# Binding a halobacterial HEAT repeat protein, step by step

The target is a HEAT repeat-containing protein from Halobacteria, possibly a single domain of it.

Target sequence: MSSRTPTEYVEKATDSSASEADRKEAIHALKTANECDELAAIVRNHDIEAQFRKEALEAMGTSQCDGTLQLLVDEEVLDSDMQSRAVEILDSMQQ

Starting minibinder: NNFESKDTTIDIKDGWITIVYISEKYIIRLNLEIYKDDNGKEQALLAIVFKGEFYFVEDIGEELAKMTDDERVETMLEVLKEFIEEQ

Here is the predicted structure of the unmutated complex.
Amino acid sequence: MSSRTPTEYVEKATDSSASEADRKEAIHALKTANECDELAAIVRNHDIEAQFRKEALEAMGTSQCDGTLQLLVDEEVLDSDMQSRAVEILDSMQQ
Amino acid sequence: NNFESKDTTIDIKDGWITIVYISEKYIIRLNLEIYKDDNGKEQALLAIVFKGEFYFVEDIGEELAKMTDDERVETMLEVLKEFIEEQ
Repeated sequence: MSSRTPTEYVEKATDSSASEADRKEAIHALKTANECDELAAIVRNHDIEAQFRKEALEAMGTSQCDGTLQLLVDEEVLDSDMQSRAVEILDSMQQ
Repeated sequence: NNFESKDTTIDIKDGWITIVYISEKYIIRLNLEIYKDDNGKEQALLAIVFKGEFYFVEDIGEELAKMTDDERVETMLEVLKEFIEEQ
């Protein structure tokens, strides 16, 4: 098996020439590897299409990323739609 | 002996199985995610995290998705053994 770095997956997720499926797979790989800070970085990056920022936000909805997601919500730096969704995800994890 | 773990923890929670292996030479984490794809079909993805890099175990996801949690843990421990032997 071959190794990968978090940087390789972030680059794929942000690569506008890559297929939608490949970009979503890269975000999913970051989720499986528990790369919470990298997922949050994608969510914050307004140069990345909203579809993929939302995908990364959904991927943060794990117990492993709950602390990072809480910090992201507390910063209040996301647009209103993304902020509302982040709060919903965080609330669903705490119930 | 590198295969003989000093401390191995296994946690099964919320669609994840996590194995953390700690010995004098190695700290290795295996993350298995069980999830539903866009069509509602159950899928599995297994990652090994070691020394700041991660490896995906290919060609095993369909079998892992069909297993019980006990079978998944057995498979993950076999993968861990093989990974250690390659180091």

All structures and binding effects here are computed predictions, not measurements.

## Step 1: Glu53 to Lys

Problem: Would changing binder Glu53 to Lys give a stronger or weaker candidate?

Solution: Neither; it is predicted to be equivalent. On strand 5, lysine still rests against target Ser3 but loses glutamate's hydrogen bond to it, suggesting that bond matters little. The starting design remains the reference, which is replaced only when a variant beats it.

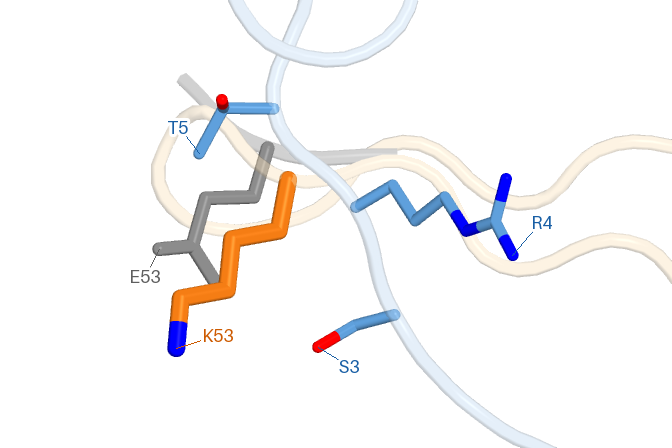
Glu53 to Lys beside target Ser3, Arg4 and Thr5, with the old side chain gray, the new one orange and target residues blue. Here and below, any dashes link polar atoms that lie close in one sampled model; the discussion ignores those that don't recur across predictions.

## Step 2: Thr18 to Ile

Problem: Does Thr18 to Ile weaken this binder?

Solution: No, predicted binding is far stronger. On strand 2, threonine grazes target Gln64, while isoleucine grazes Asn34 too. Such light contacts do not explain the gain, though isoleucine may stabilize the strand. Ile18 joins the reference.

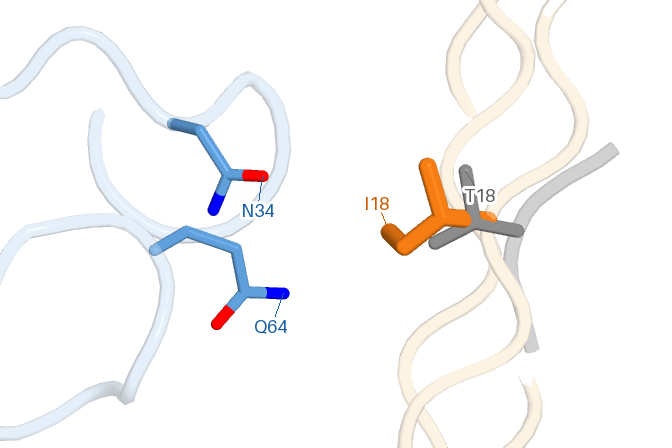
Thr18 to Ile beside target Asn34 and Gln64.

## Step 3: Lys13 to Leu, Glu33 to Lys, Val57 to Leu

Problem: Are these binder substitutions expected to increase affinity?

Solution: No; a large decrease is expected, and no reliable binding pose emerges. Binder Lys13 and Val57 only brush the target, but Glu33, on strand 3, hydrogen-bonds to target His28 and Thr32 and forms a salt bridge with Lys31. Reversing its charge plausibly causes repulsion, although that substitution is not tested alone.

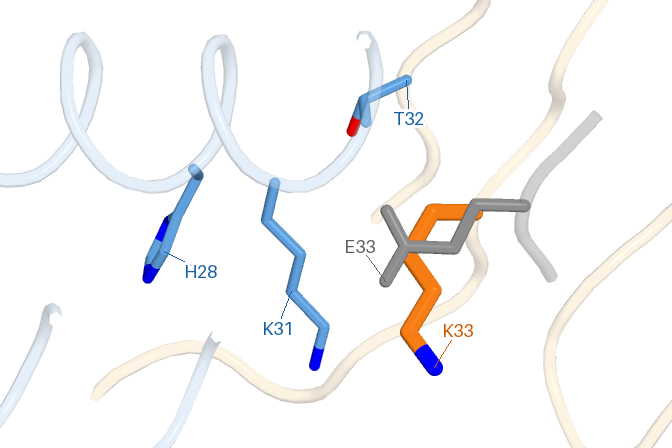
Glu33 to Lys beside target His28, Lys31 and Thr32.

## Step 4: Tyr35 to Gln

Problem: In which direction does binder Tyr35 to Gln push binding?

Solution: Sharply downward, by prediction. The strand 3 tyrosine lies against target His28. Glutamine hydrogen-bonds to target Lys31 instead, and binder Glu33 loses its bond to His28. The ring may help hold that histidine in place.

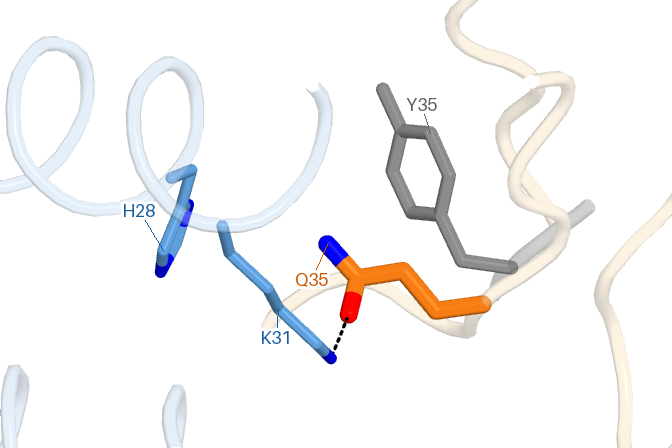
Tyr35 to Gln beside target His28 and Lys31.

## Step 5: Ile18 to His, Arg29 to Tyr, Val57 to Phe

Problem: Could you say whether these binder substitutions favor binding?

Solution: They are predicted to be very unfavorable. His18 gains a hydrogen bond to target Gln64, and loop residue Phe57 settles against target Met1. However, Tyr29 on strand 3 loses arginine's bond to the target Ala33 backbone, and binder Glu58 nears the like-charged target Glu25. The costs apparently outweigh the new contacts.

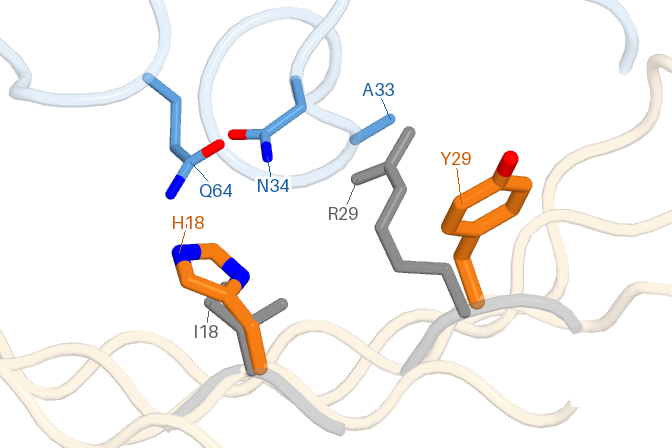
Ile18 to His and Arg29 to Tyr beside target Ala33, Asn34 and Gln64.

## Step 6: Trp16 to Glu, Glu33 to Asp, Leu45 to Met

Problem: Is this binder variant an improvement or a regression from the reference?

Solution: A large predicted regression. Trp16, on strand 2, covers target Lys31, Thr32, Thr62 and Gln64, whereas glutamate makes no lasting contact. The shorter Asp33 keeps the salt bridge but loses target His28. Met45 adds target Glu25 and Ala29 to leucine's Thr32 contact, evidently without making up the difference.

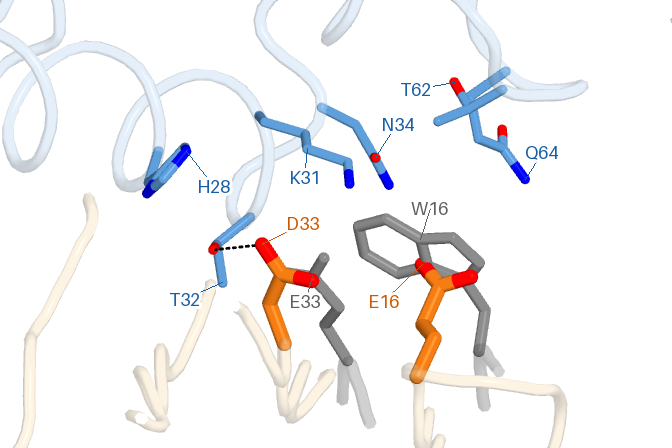
Glu33 to Asp and Trp16 to Glu beside target His28, Lys31, Thr32, Thr62 and Gln64.

## Step 7: Phe56 to Val

Problem: Would binder Phe56 to Val give a stronger or weaker candidate?

Solution: Weaker, as modelled. The strand 5 ring spans target Tyr9, Ala29 and Thr32; valine keeps only Tyr9. A backbone hydrogen bond to target Ser2 appears and neighbors add packing, but these seem not to replace the ring.

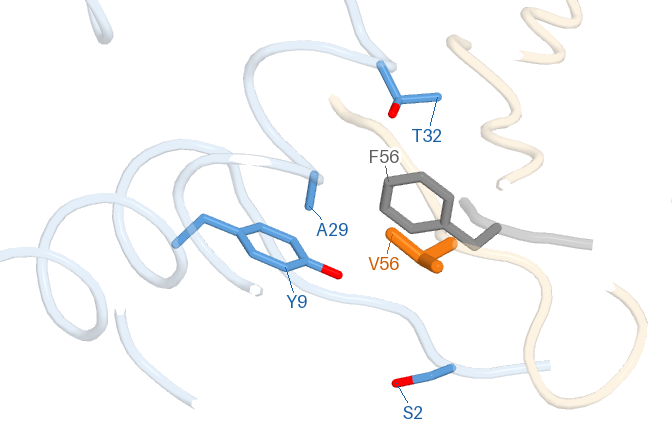
Phe56 to Val beside target Ser2, Tyr9, Ala29 and Thr32.

## Step 8: Asn31 to Pro, Glu33 to Asp, Tyr35 to Asn

Problem: Do these strand 3 substitutions weaken the binder?

Solution: Yes, predicted binding is far weaker, with no dependable pose. Binder Asn31 normally hydrogen-bonds to target Asn34 and the Thr32 and Ala33 backbone. Proline cannot donate hydrogen bonds and tends to disrupt strands, while the other substitutions shorten both partners of target His28. Any of them could contribute.

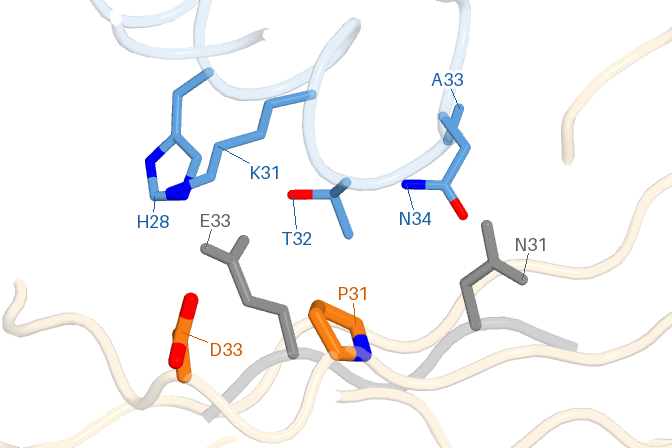
Glu33 to Asp and Asn31 to Pro, overlaid on the reference pose, beside target His28, Lys31, Thr32, Ala33 and Asn34.

## Step 9: Phe54 to Tyr

Problem: Is binder Phe54 to Tyr expected to increase affinity?

Solution: No; a decrease is expected. Both residues pair strand 5 with the target Arg4 backbone and touch target Pro6, Tyr9, Ala33 and Glu35. Tyrosine adds a hydrogen bond to Glu35 but loses contact with target Leu30. Its hydroxyl may be costly to bury in this largely nonpolar patch.

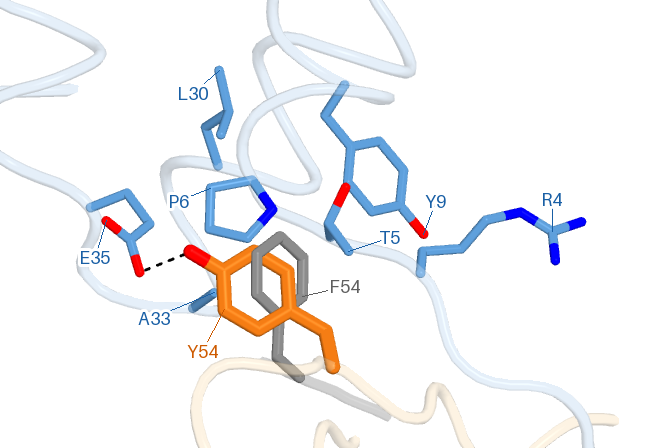
Phe54 to Tyr beside target Arg4, Pro6, Tyr9, Leu30, Ala33 and Glu35.

## Step 10: Trp16 to Asp, Glu33 to Ser, Phe56 to Trp

Problem: Which way do these binder substitutions push binding?

Solution: Steeply downward in the prediction, which leaves the pose uncertain. Asp16 lacks tryptophan's broad surface, Ser33 cannot form the salt bridge to target Lys31, and Trp56 may crowd target Tyr9, Ala29 and Thr32. Their effects cannot be separated.

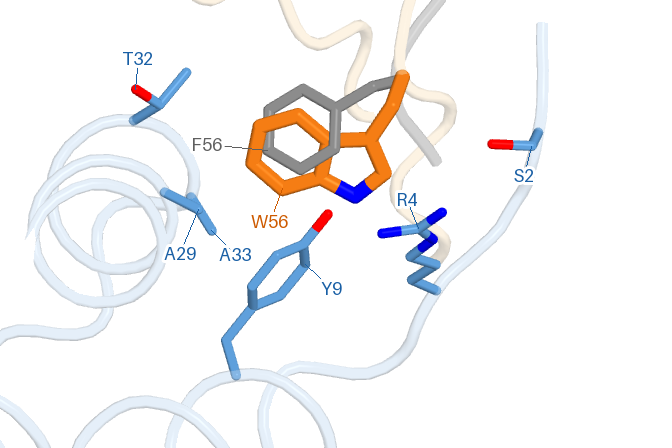
Phe56 to Trp beside target Tyr9, Ala29 and Thr32.

## Step 11: Trp16 to Ser

Problem: Is binder Trp16 to Ser a favorable change?

Solution: No, it is computed to be highly unfavorable, with no convincing complex. Serine is probably too small to replace tryptophan's packing across target Lys31, Thr32, Thr62 and Gln64.

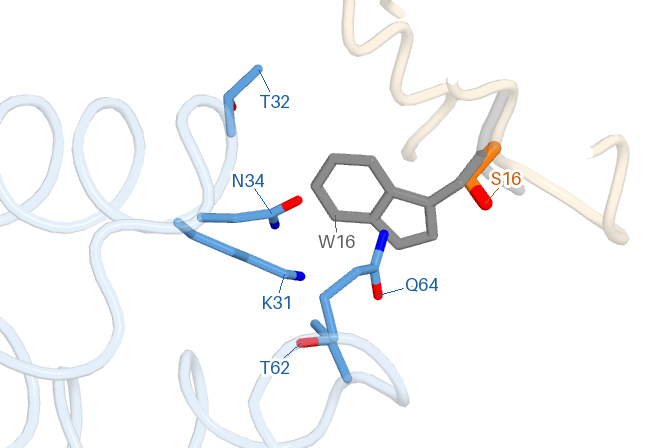
Trp16 to Ser, overlaid on the reference pose, beside target Lys31, Thr32, Thr62 and Gln64.

## Step 12: Ala47 to Asn

Problem: Is binder Ala47 to Asn an improvement or a regression?

Solution: A large predicted regression, without a trustworthy pose. Alanine, on strand 4, only brushes target Thr32, but there may be no room there for a larger, polar side chain.

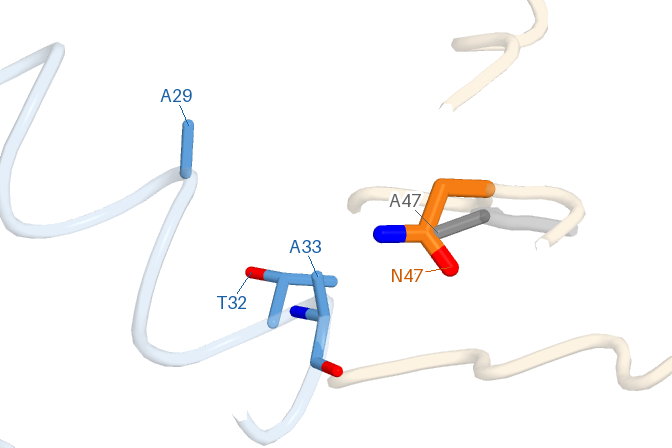
Ala47 to Asn beside target Ala29, Thr32 and Ala33.

## Step 13: Lys13 to Glu

Problem: Would binder Lys13 to Glu make a stronger or weaker candidate?

Solution: Neither; predicted binding is about the same. On strand 1, a glancing contact with target Ser63 becomes a hydrogen bond, perhaps worth little because water competes for it. The reference keeps Lys13.

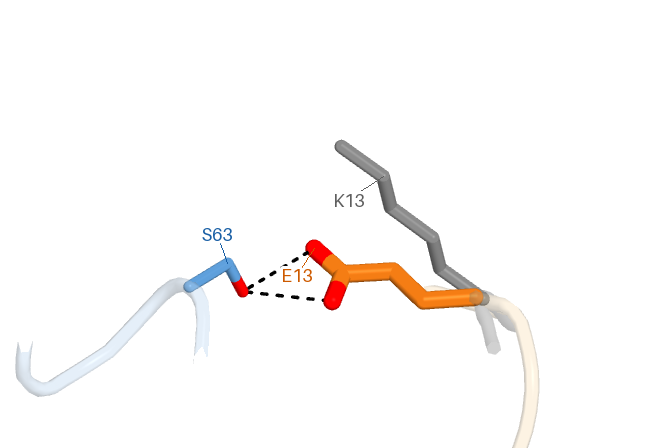
Lys13 to Glu beside target Ser63.

## Step 14: Trp16 to Lys

Problem: Does Trp16 to Lys weaken this binder?

Solution: Yes, modelled binding is far weaker, and the binder cannot be placed reliably. In this setting, a flexible, charged chain seems a poor replacement for a flat ring lying on target Lys31 and its neighbors.

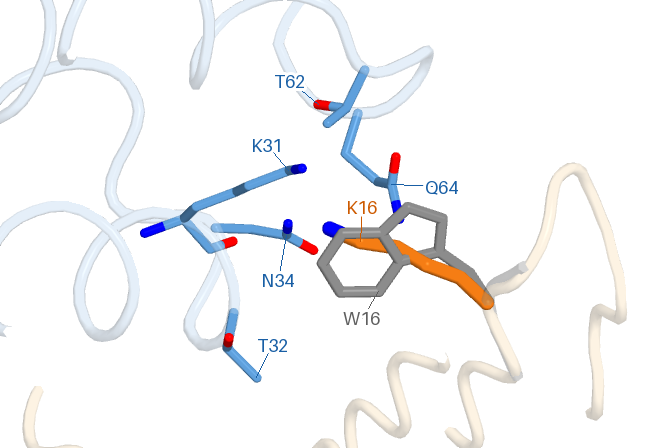
Trp16 to Lys, overlaid on the reference pose, beside target Lys31, Thr32, Thr62 and Gln64.

## Step 15: Trp16 to Lys, Leu45 to Gln, Phe54 to Ile

Problem: Are these binder substitutions expected to increase affinity?

Solution: Yes, an increase is expected. Lys16 trades most of tryptophan's packing for hydrogen bonds to target Asn34 and the Lys31 backbone. Gln45, on strand 4, keeps leucine's contact with target Thr32 and adds a hydrogen bond. Ile54 retains phenylalanine's contacts except target Leu30. Since Lys16 alone fares badly, one or both companions probably compensate. All three enter the reference.

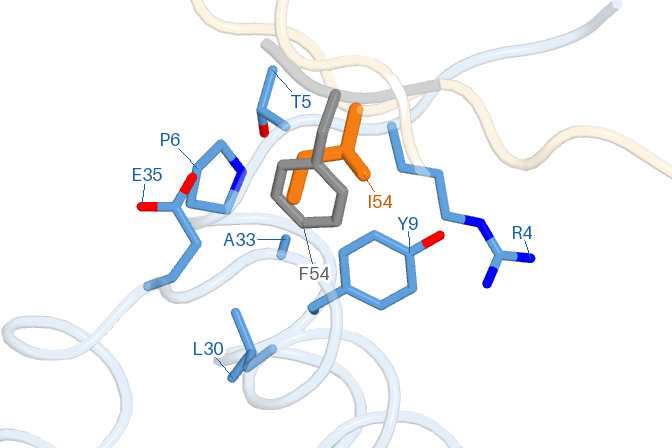
Phe54 to Ile beside target Arg4, Pro6, Tyr9, Leu30, Ala33 and Glu35.

## Step 16: Lys16 to Leu, Ala47 to Ile, Phe83 to Ile

Problem: In which direction do these binder substitutions push binding?

Solution: Far downward, by prediction, with no clear pose. Leu16 cannot make lysine's hydrogen bonds, Ile47 adds bulk near target Thr32, and Ile83 removes the helix 2 ring that touches target Met1. Crowding at binder position 47 would fit step 12, but is not isolated here.

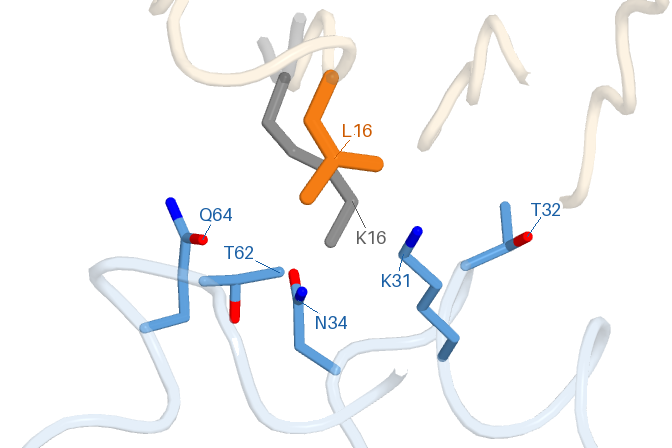
Lys16 to Leu beside target Lys31, Thr32, Asn34 and Gln64.

## Step 17: Lys16 to Trp

Problem: Could you say whether binder Lys16 to Trp favors binding?

Solution: Yes, a large gain is predicted. Tryptophan replaces lysine's hydrogen bonds with packing across target Lys31, Thr32, Asn34, Thr62 and Gln64, suggesting that broad coverage matters more here. Trp16 returns to the reference.

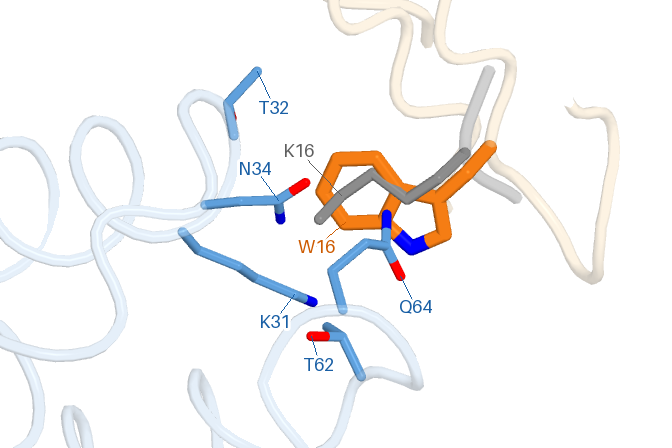
Lys16 to Trp beside target Lys31, Thr32, Asn34, Thr62 and Gln64.

## What this target wants from a binder

The best design carries Thr18 to Ile, Leu45 to Gln and Phe54 to Ile. Its interface is confidently modelled, and its predicted binding far exceeds that of the start.

Final sequence: NNFESKDTTIDIKDGWIIIVYISEKYIIRLNLEIYKDDNGKEQAQLAIVFKGEIYFVEDIGEELAKMTDDERVETMLEVLKEFIEEQ

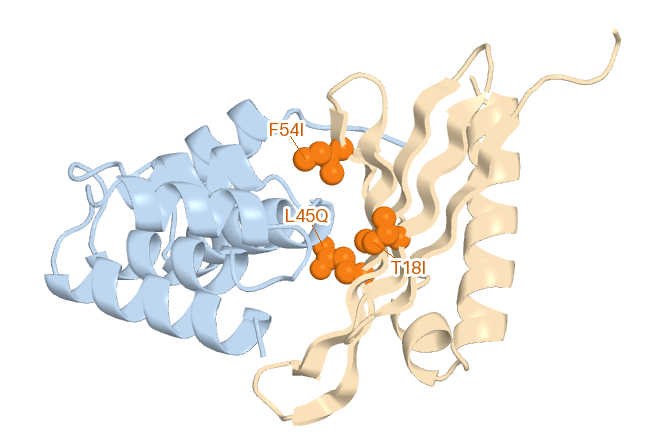
The final complex, with the target pale blue, the binder pale orange and side chains that differ from the start as orange spheres.

The predictions favor a binder sheet that covers the target helix around Thr32 with aromatic side chains: Trp16 over target Lys31 and Thr62, Tyr35 against target His28, and Phe56 against target Tyr9 and Ala29. Binder Arg29 and Asn31 supply hydrogen bonds to the target backbone, while acidic Glu33 pairs with target Lys31.

They also favor isoleucine at binder position 18, and polar Gln45 together with nonpolar Ile54, although that pair's separate contributions are unknown. Binder positions 13 and 53 tolerate charge reversal.

The predictions argue against shrinking the three aromatic residues, enlarging binder Ala47, putting tyrosine at position 54 and, less certainly, placing a positive charge at position 33. Above all, they discourage giving up broad packing for an extra hydrogen bond.